The target is a FecR protein domain-containing protein from the Parcubacteria group, and the sequence used may represent a single domain. Its binding site spans strands, loops and a short stretch of helix. The binder is a 121-residue nanobody, with residues numbered sequentially along each chain rather than by an antibody scheme. All structures and outcomes described here are model predictions, not experimental findings.

Target sequence: MKESSVIIFATTTVLNIKSELKAQQKISILPGQNVKFDDLRINFQDKKPIEFGKNSFFNFKLLAPKAEVHVGEATTLRGQILAKKIKIEKVSVLGKEEFLVKDGDSEKIVEDQGLKFIVNEIIILFAEEATSIDVQNTVFPFGGSIIGIIPQPKIYKIEVQTTTVSELNNIIFQLRNSGNPLIIAVTQNFVE

Starting nanobody: QVQLQESGGGVVGPGGSLRLACAFSGRTSSVFVVAWFRQTPGEERDFVAAIALGDGYTSYGDFVEGRFTITRDNAKNTVNLQMNFLKPEDTADYYCAAVALDEDGELGFYWGQGTQVTVSS

Predicted structure:
């Protein structure tokens, strides 16, 4: 059995990563006792996928608006994550922190009955007992991808492949009427 | 950010009714969902009811069994929870909460201070 590695940041740290971020398995990257997760910040500007290996624990703020984040099996991601897409292996756990939800591309903003929203984004509030697998199983049939998470309570921003108000509202309707007890609320990602 | 204030809690006998109100202020135009939760000491908060403010769609926790009704008044920035046929097990602190955007356009979840409901036998 390989030994686990733990990296602890004792002070405020900002990493600006331009090309590649990949963590092997059985790794923990944590803020120190007197450092908050928000004091360890990783800004990833490239489109290359970010890899978080299996059986790992990460607690930091990650801003990766152009990249997919791949989370290995049995890995816990705490803190705040903004990504283009998050792919989660079985039995992955996302921690309890806030996440960033950025306004969408102006080309994707639509207006219906005086309300403006991103035509291909959905906000879902899940019950506390919902797991990351439950979320994935809920959104996968609609071509949904997780692009933002507030883990406590479980709020997910989901990207779908819709291009019209009618298509988006149909997905929202199906989610609301799915009979899934883990869904508390489903709505558009409104903008001002 | 949005600020929430509950009211309407109190003491009532079994089978009685109460109407809780959640008034929200501050950044009210960016509130997507308002929900009610309840909590007894030492336990996690249980979901009671939620309403989407855009189109009024509602959902309820299983234990509600048709006894509670959540409604909205967008003009007054309030959400109400009408609770009928109250049982002793409905005794709890009731909290409203909102899914909303903050000043930076970031999605968040915001809690009120809570209001106590006591159903005494």
């Amino acid at each position: 059995m390989k030994e686990s590695s733990v990296i602890i940041f004792a002070t405020t740290t900002v990493l600006n990563i331009k090309s590649e971020l990949k963590a092997q398995q059985k790794i923990s990257i944590l803020p120190g006792q007197n450092v908050k997760f928000d004091d360890l910040r990783i800004n990833f500007q490239d489109k290359k996928p970010i890899e978080f290996g299996k059986n790992s624990f990460f607690n930091f703020k990650l801003l990766a608006p152009k990249a997919e984040v791949h989370v290995g099996e049995a890995t816990t991601l705490r803190g705040q994550i903004l990504a283009k897409k998050i792919k989660i292996e079985k039995v992955s756990v996302l921690g309890k922190e806030e996440f960033l939800v950025k306004d969408g591309d102006s080309e994707k903003i639509v207006e219906d009955q005086g309300l403006k929203f991103i035509v291909n984004e959905i906000i879902i509030l899940f019950a506390e007992e919902a797991t990351s697998i439950d979320v994935q199983n809920t959104v996968f049939p609609f071509g949904g991808s997780i692009i933002g998470i507030i883990p406590q309570p479980k709020i997910y921003k989901i990207e779908v492949q819709t291009t019209t108000v009618s298509e988006l509202n149909n997905i929202i309707f199906q989610l609301r009427n799915s009979g899934n007890p883990l869904i508390i609320a489903v709505t558009q990602n409104f903008v001002e | 950010q949005v600020q929430l204030q509950e009211s309407g809690g109190g003491v009532v006998g079994p089978g009685g009714s109460l109407r809780l109100a959640c008034a929200f202020s501050g950044r009210t135009s960016s509130v997507f969902v308002v929900a009610w939760f309840r909590q007894t000491p030492g336990e996690e908060r249980d979901f009671v009811a939620a309403i989407a403010l855009g189109d009024g769609y509602t959902s309820y926790g299983d234990f509600v069994e048709g006894r509670f009704t959540i409604t909205r008044d967008n003009a007054k920035n309030t959400v109400n929870l009408q609770m009928n046929f109250l049982k002793p097990e409905d005794t709890a602190d009731y909290y409203c909460a909102a899914v909303a955007l903050d000043e930076d356009g970031e999605l968040g979840f915001y809690w009120g201070q809570g209001t106590q409901v006591t159903v005494s036998s």

In the starting complex, F32 in the binder's CDR1 rests on target I123, T187, N189 and F190. In CDR2, D55 and Y57 engage the target's helical R176, while S59 hydrogen-bonds to the backbone of target I184. CDR3 covers a hydrophobic patch that includes target I123, I150, P153 and I155. Each candidate is built on the best design so far, called the template, and compared with it. All changes are in the binder.

The first candidate combines S29R and G54M with L107I, and the predicted effect on binding is favorable. In CDR2, G54 only grazes target L115, whereas methionine reaches across target D112, L115, F117, Q188 and F190. In CDR3, isoleucine keeps the leucine's contacts with target I123 and I150 and trades F99 and V101 for I155. R29 in CDR1 finds no stable partner. Filling space beside the glycine is a plausible source of the gain, although no change is tested alone. This candidate becomes the template.

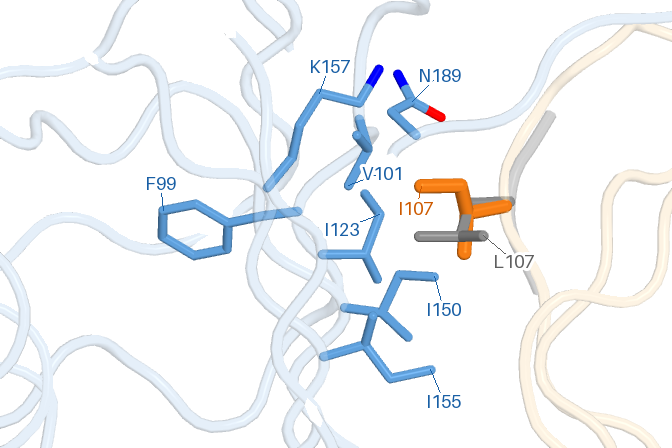
L107I among target F99, V101, I123, I150 and I155, with the old side chain in gray, the new one in orange and target residues in blue. In every panel, a dashed line is a polar contact in that particular model; some don't hold up in repeat predictions, and the text doesn't count them.

The effect of S59L, G105R and E106R on predicted binding, judged against the template, is a reduction. In CDR3, R106 forms a salt bridge with target E97, while R105 merely brushes target V191. Leucine at 59 still lies against target I184 but has no hydroxyl to bond with its backbone. That loss may outweigh the new ion pair, though the arginines could also carry a cost. The template is retained.

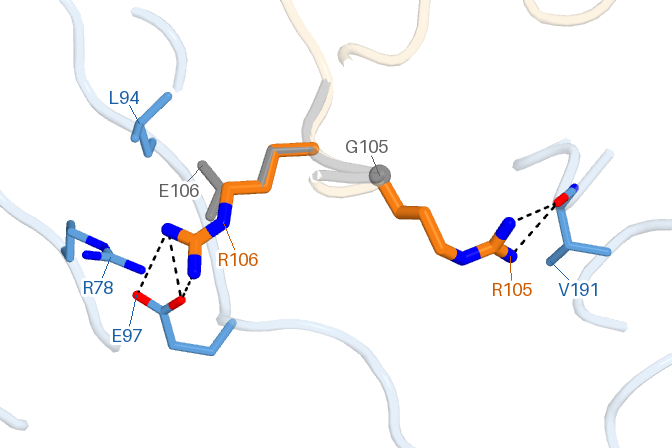
E106R and G105R with target R78, L94, E97 and V191, the old binder overlaid on the new pose.

I107A, when compared with the template, produces roughly equivalent predicted binding. Alanine makes only faint contact with target F99, I123 and I150, where isoleucine sits firmly on I123, I150 and I155. Binder V99 also leaves target I155, while binder L101 settles onto target V191. This rearrangement may compensate, and a large side chain at 107 appears dispensable. The change is not adopted.

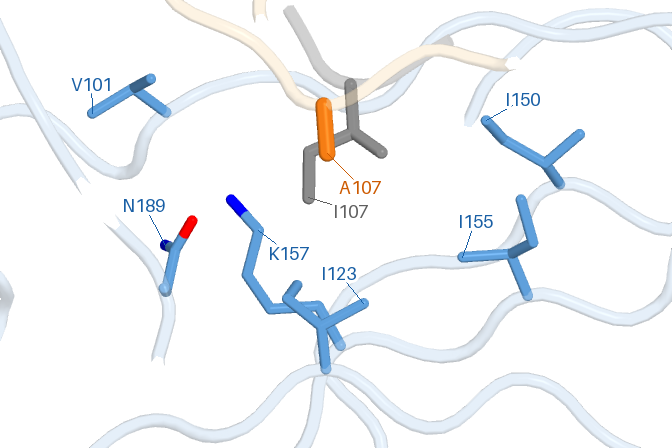
I107A with target V101, I123, I150, I155, K157 and N189.

The predicted effect of Y57M on binding is strongly detrimental. Methionine still lies along target R176 but cannot reproduce the tyrosine's hydrogen bond to that residue's backbone. Elsewhere, binder F32 loses target I123, and binder M54 loses target D112 and F117. Since this is a single change, it suggests that the tyrosine's ring and hydroxyl help seat the nanobody in a way that a flexible, nonpolar chain cannot. Y57 stays.

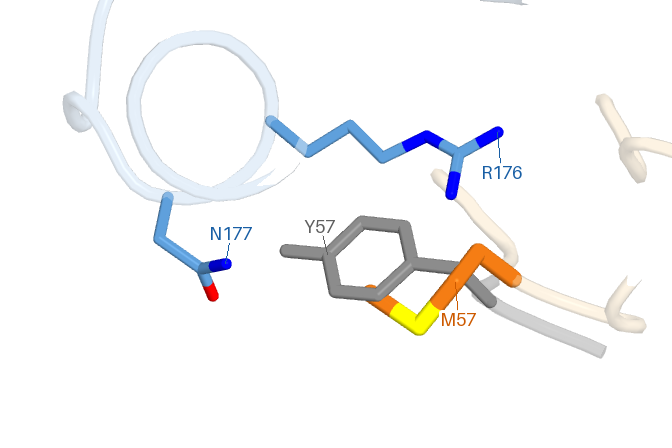
Y57M beside target R176 and N177.

For E106L with F109M, both in CDR3, the expected effect relative to the template is about neutral. Leucine replaces the glutamate's marginal contacts with packing against target L82 and L100. Methionine preserves the phenylalanine's contacts with target P153 and I155 and adds L125. This nonpolar patch seems to accept an aliphatic side chain as well as an aromatic one, but the added contacts bring no net gain. Neither change is kept.

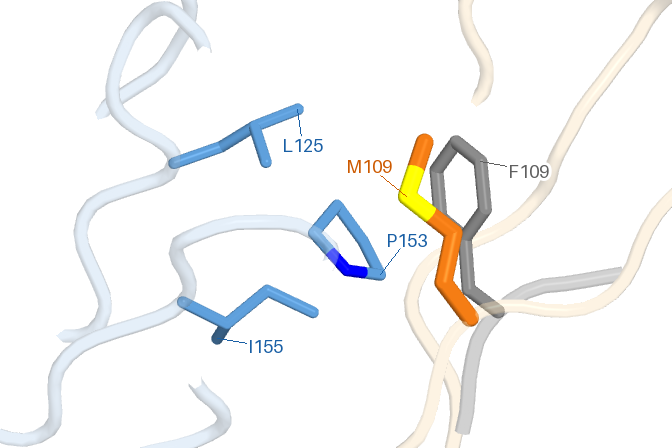
F109M with target L125, P153 and I155.

D55I produces much looser predicted binding than the template. The aspartate forms a salt bridge with target R176, and with isoleucine in its place the complex has no reliable pose, so new contacts cannot be assigned. The likely explanation is that a branched hydrocarbon offers nothing to the arginine's positive charge, removing an interaction that orients CDR2. D55 is retained.

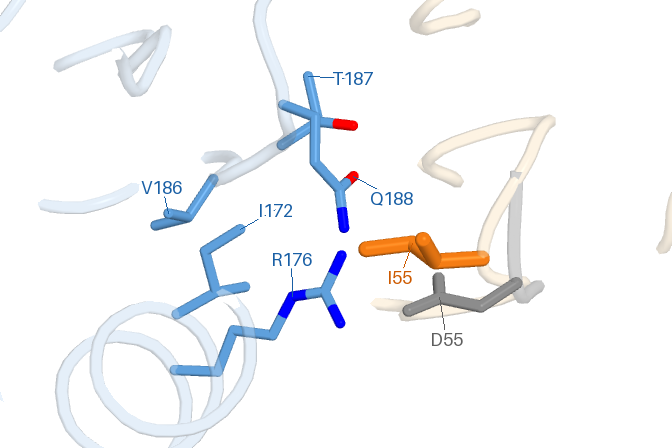
D55I with target I172, R176, V186, T187 and Q188, the variant overlaid on the earlier design's pose.

The computed effect of Y57L with I107Y on binding is strongly unfavorable. No dependable binding geometry emerges. Leucine, like methionine, lacks the hydroxyl that Y57 offers to the backbone of target R176, which may be enough to explain the result. Tyrosine at 107 might also crowd target I123, I150 and I155, but its share cannot be separated. The template stands.

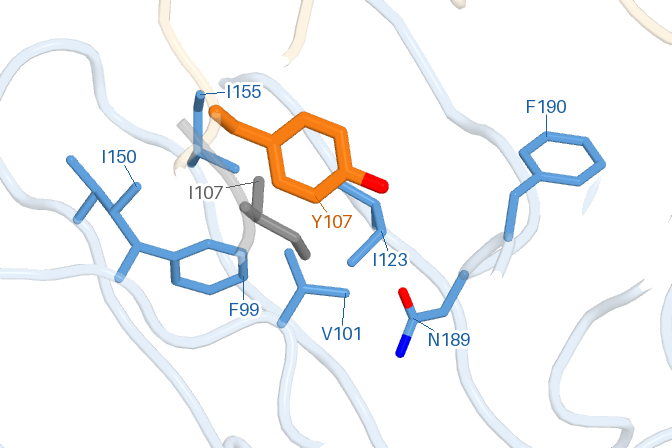
I107Y with target F99, V101, I123, I150, I155, N189 and F190.

Judged against the template, the CDR1 changes S30E and F32Y bring a reduction in predicted binding. Tyrosine keeps the phenylalanine's packing and adds hydrogen bonds to target N189 and the backbone of target F190. However, glutamate at 30 presses against target E192, which the serine only skims. Repulsion between these carboxylates plausibly outweighs the new bonds, although the tyrosine is not shown to be helpful in itself. Both changes are dropped.

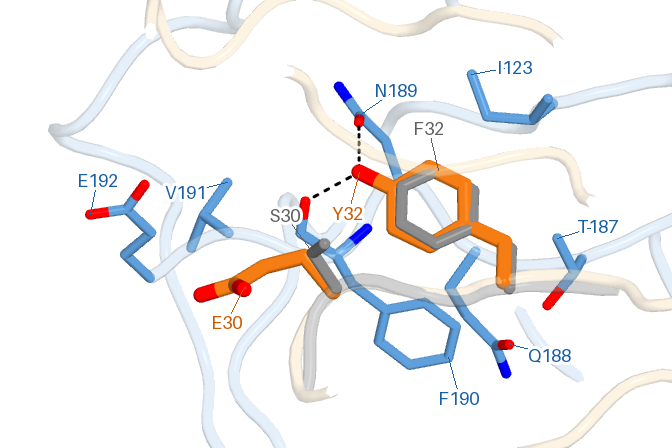
F32Y and S30E with target I123 and the stretch from T187 to E192.

S30N, F32Y and Y57R together produce far weaker predicted binding. The pose is too uncertain for contacts to be read. Asparagine avoids a negative charge near target E192, but arginine at 57 removes the tyrosine's hydroxyl and would put a positive charge beside target R176. Given the other replacements of Y57, that change is the likeliest cause. The template is unchanged.

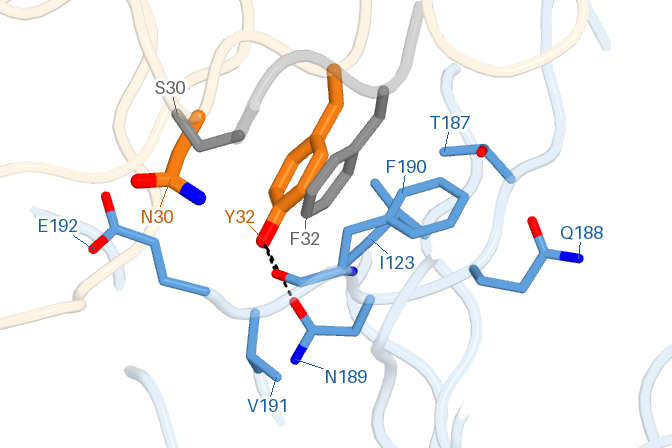
F32Y and S30N with target I123 and residues T187 through E192.

The predicted effect of F32L, A52V and G108Y on binding is detrimental. Leucine holds target T187 and F190 but misses I123 and N189, which the phenyl ring reaches. V52 in CDR2 gains packing on target T187, while Y108 in CDR3 hardly meets target I150. Binder R27 loses its salt bridge with target E192, and binder M54 leaves target D112 and F117. Reduced coverage by CDR1 may be responsible, and none of the changes is kept.

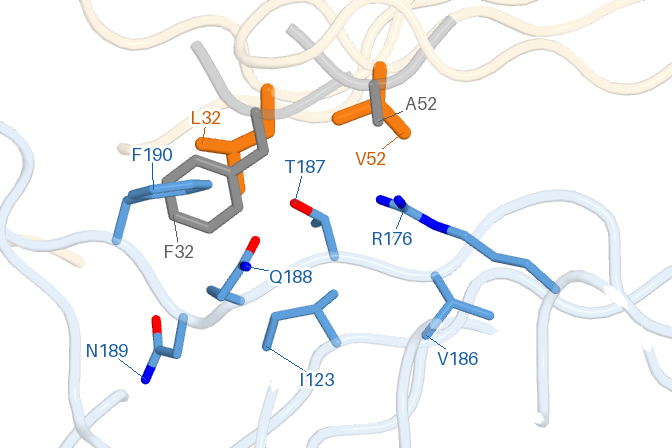
F32L and A52V with target I123, R176 and V186 through F190.

The effect of F32L with F109Y, relative to the template, is a large reduction in modelled binding. Leucine again lacks contact with target I123 and N189, and binder M54 again loses target D112 and F117. Y109 occupies the same place on target P153 and I155 as phenylalanine. Its hydroxyl may be poorly suited to that nonpolar surface, but the contacts do not explain the size of the drop. The template is retained.

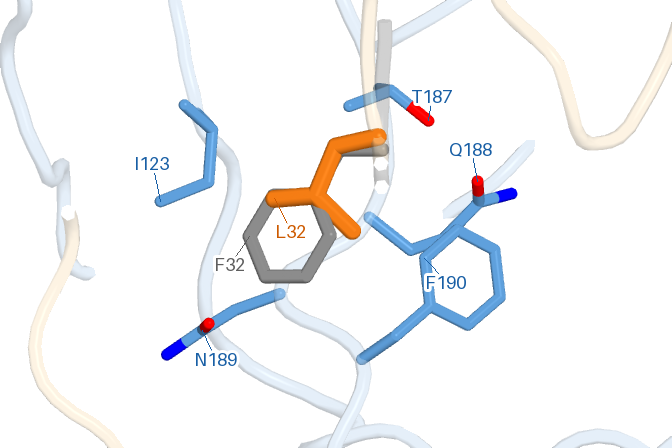
F32L with target I123, T187, Q188, N189 and F190.

F32M, D55E and G108V are predicted to loosen binding greatly compared with the template. The candidate yields no trustworthy pose. Methionine removes the ring at 32, valine restricts the backbone at 108, and glutamate extends the acid facing target R176 by one carbon. Any of these could be responsible, so the result does not establish whether glutamate can replace D55. The candidate is set aside.

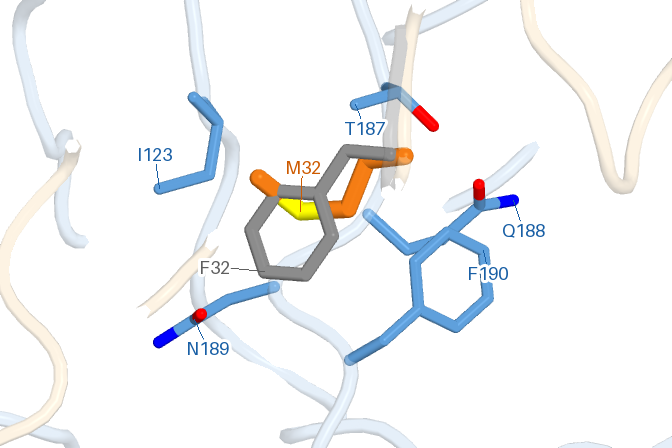
F32M with target I123 and T187 through F190, the variant overlaid on the earlier design's pose.

The expected effect of S30D with G108K on binding is unfavorable. Aspartate, like glutamate before it, puts a negative charge near target E192. Lysine gives up the glycine's light contact with target I150 and I155 without finding a lasting partner. Binder E44 also approaches the like-charged target E128, and binder M54 loses target D112. Charge repulsion is a reasonable inference, though the loss of glycine may contribute. The template stands.

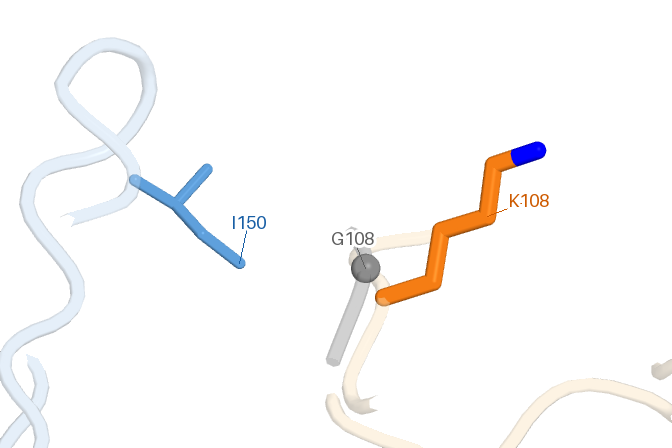
G108K near target I150.

Against the template, V33S, M54W and E106Y give a large reduction in predicted binding. No convincing pose is obtained. Serine removes the nonpolar valine that rests on target A185 and T187, and a rigid tryptophan may not fit where methionine lies among target L115, Q188 and F190. E106 has little contact to lose, but the three effects remain unresolved. None is carried forward.

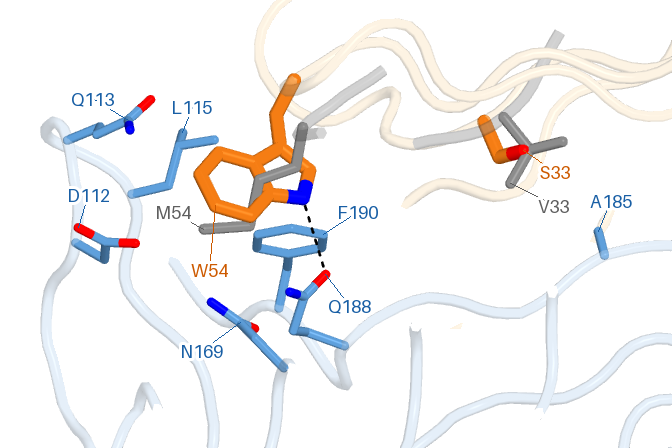
M54W and V33S with target D112, Q113, L115, N169, A185, Q188 and F190.

F32W with L101K, when compared with the template, produces tighter predicted binding. In CDR3, L101 only just reaches target F190, whereas lysine forms a salt bridge with target D103 and hydrogen bonds to target N189 and the backbone of F190. Its long chain and terminal amine appear well matched to this cluster of polar groups. Tryptophan keeps target N189 and F190 but loses I123 and T187. Binder M54 loses target D112 and F117 here too, so those contacts are evidently not required for a gain. This candidate becomes the template.

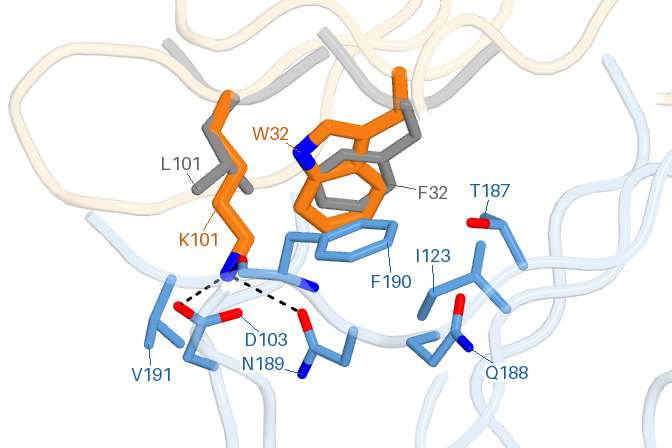
F32W and L101K with target D103, I123 and T187 through V191.

The predicted effect of the reversion W32F on binding is favorable. Phenylalanine regains target I123 and T187 and keeps F190, while giving up N189, suggesting that the smaller ring fits this surface better. The candidate differs from the earlier template only by L101K, so that gain can be assigned to the lysine, which succeeded despite the tryptophan. The reversion is kept.

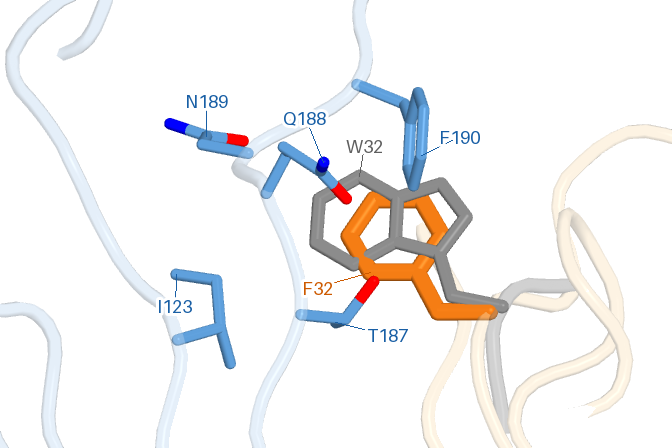
W32F with target I123, T187, Q188, N189 and F190.

This last candidate is the best overall, carrying S29R, G54M, L101K and L107I. It is predicted to bind far better than the starting nanobody, with moderate confidence in the modelled interface.

Final nanobody: QVQLQESGGGVVGPGGSLRLACAFSGRTRSVFVVAWFRQTPGEERDFVAAIALMDGYTSYGDFVEGRFTITRDNAKNTVNLQMNFLKPEDTADYYCAAVAKDEDGEIGFYWGQGTQVTVSS

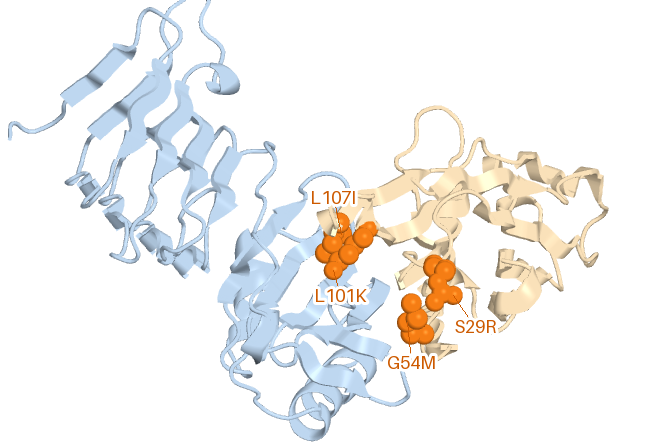
The final complex, with the target in pale blue, the binder in pale orange and side chains that differ from the start as orange spheres.

For this target, the predictions favor a binder that grips target R176 with aspartate at 55 and tyrosine at 57, and places lysine at 101 among target D103, N189 and the F190 backbone. Phenylalanine is preferred at 32, against target I123, T187 and F190. These four positions have the most direct support. The favored design also has methionine at 54 on target L115 and F190, serine at 59 bonded to the target I184 backbone, valine at 33 on target A185, and arginine at 27 paired with target E192. Nonpolar residues at 107 and 109 suit the target patch of I123, I150, P153 and I155, with some latitude in size and shape.

The predictions argue most firmly against losing the acid at 55 or the tyrosine at 57. On evidence from combined changes, they also disfavor an acid at 30 beside target E192, aliphatic residues at 32 and replacement of the glycine at 108.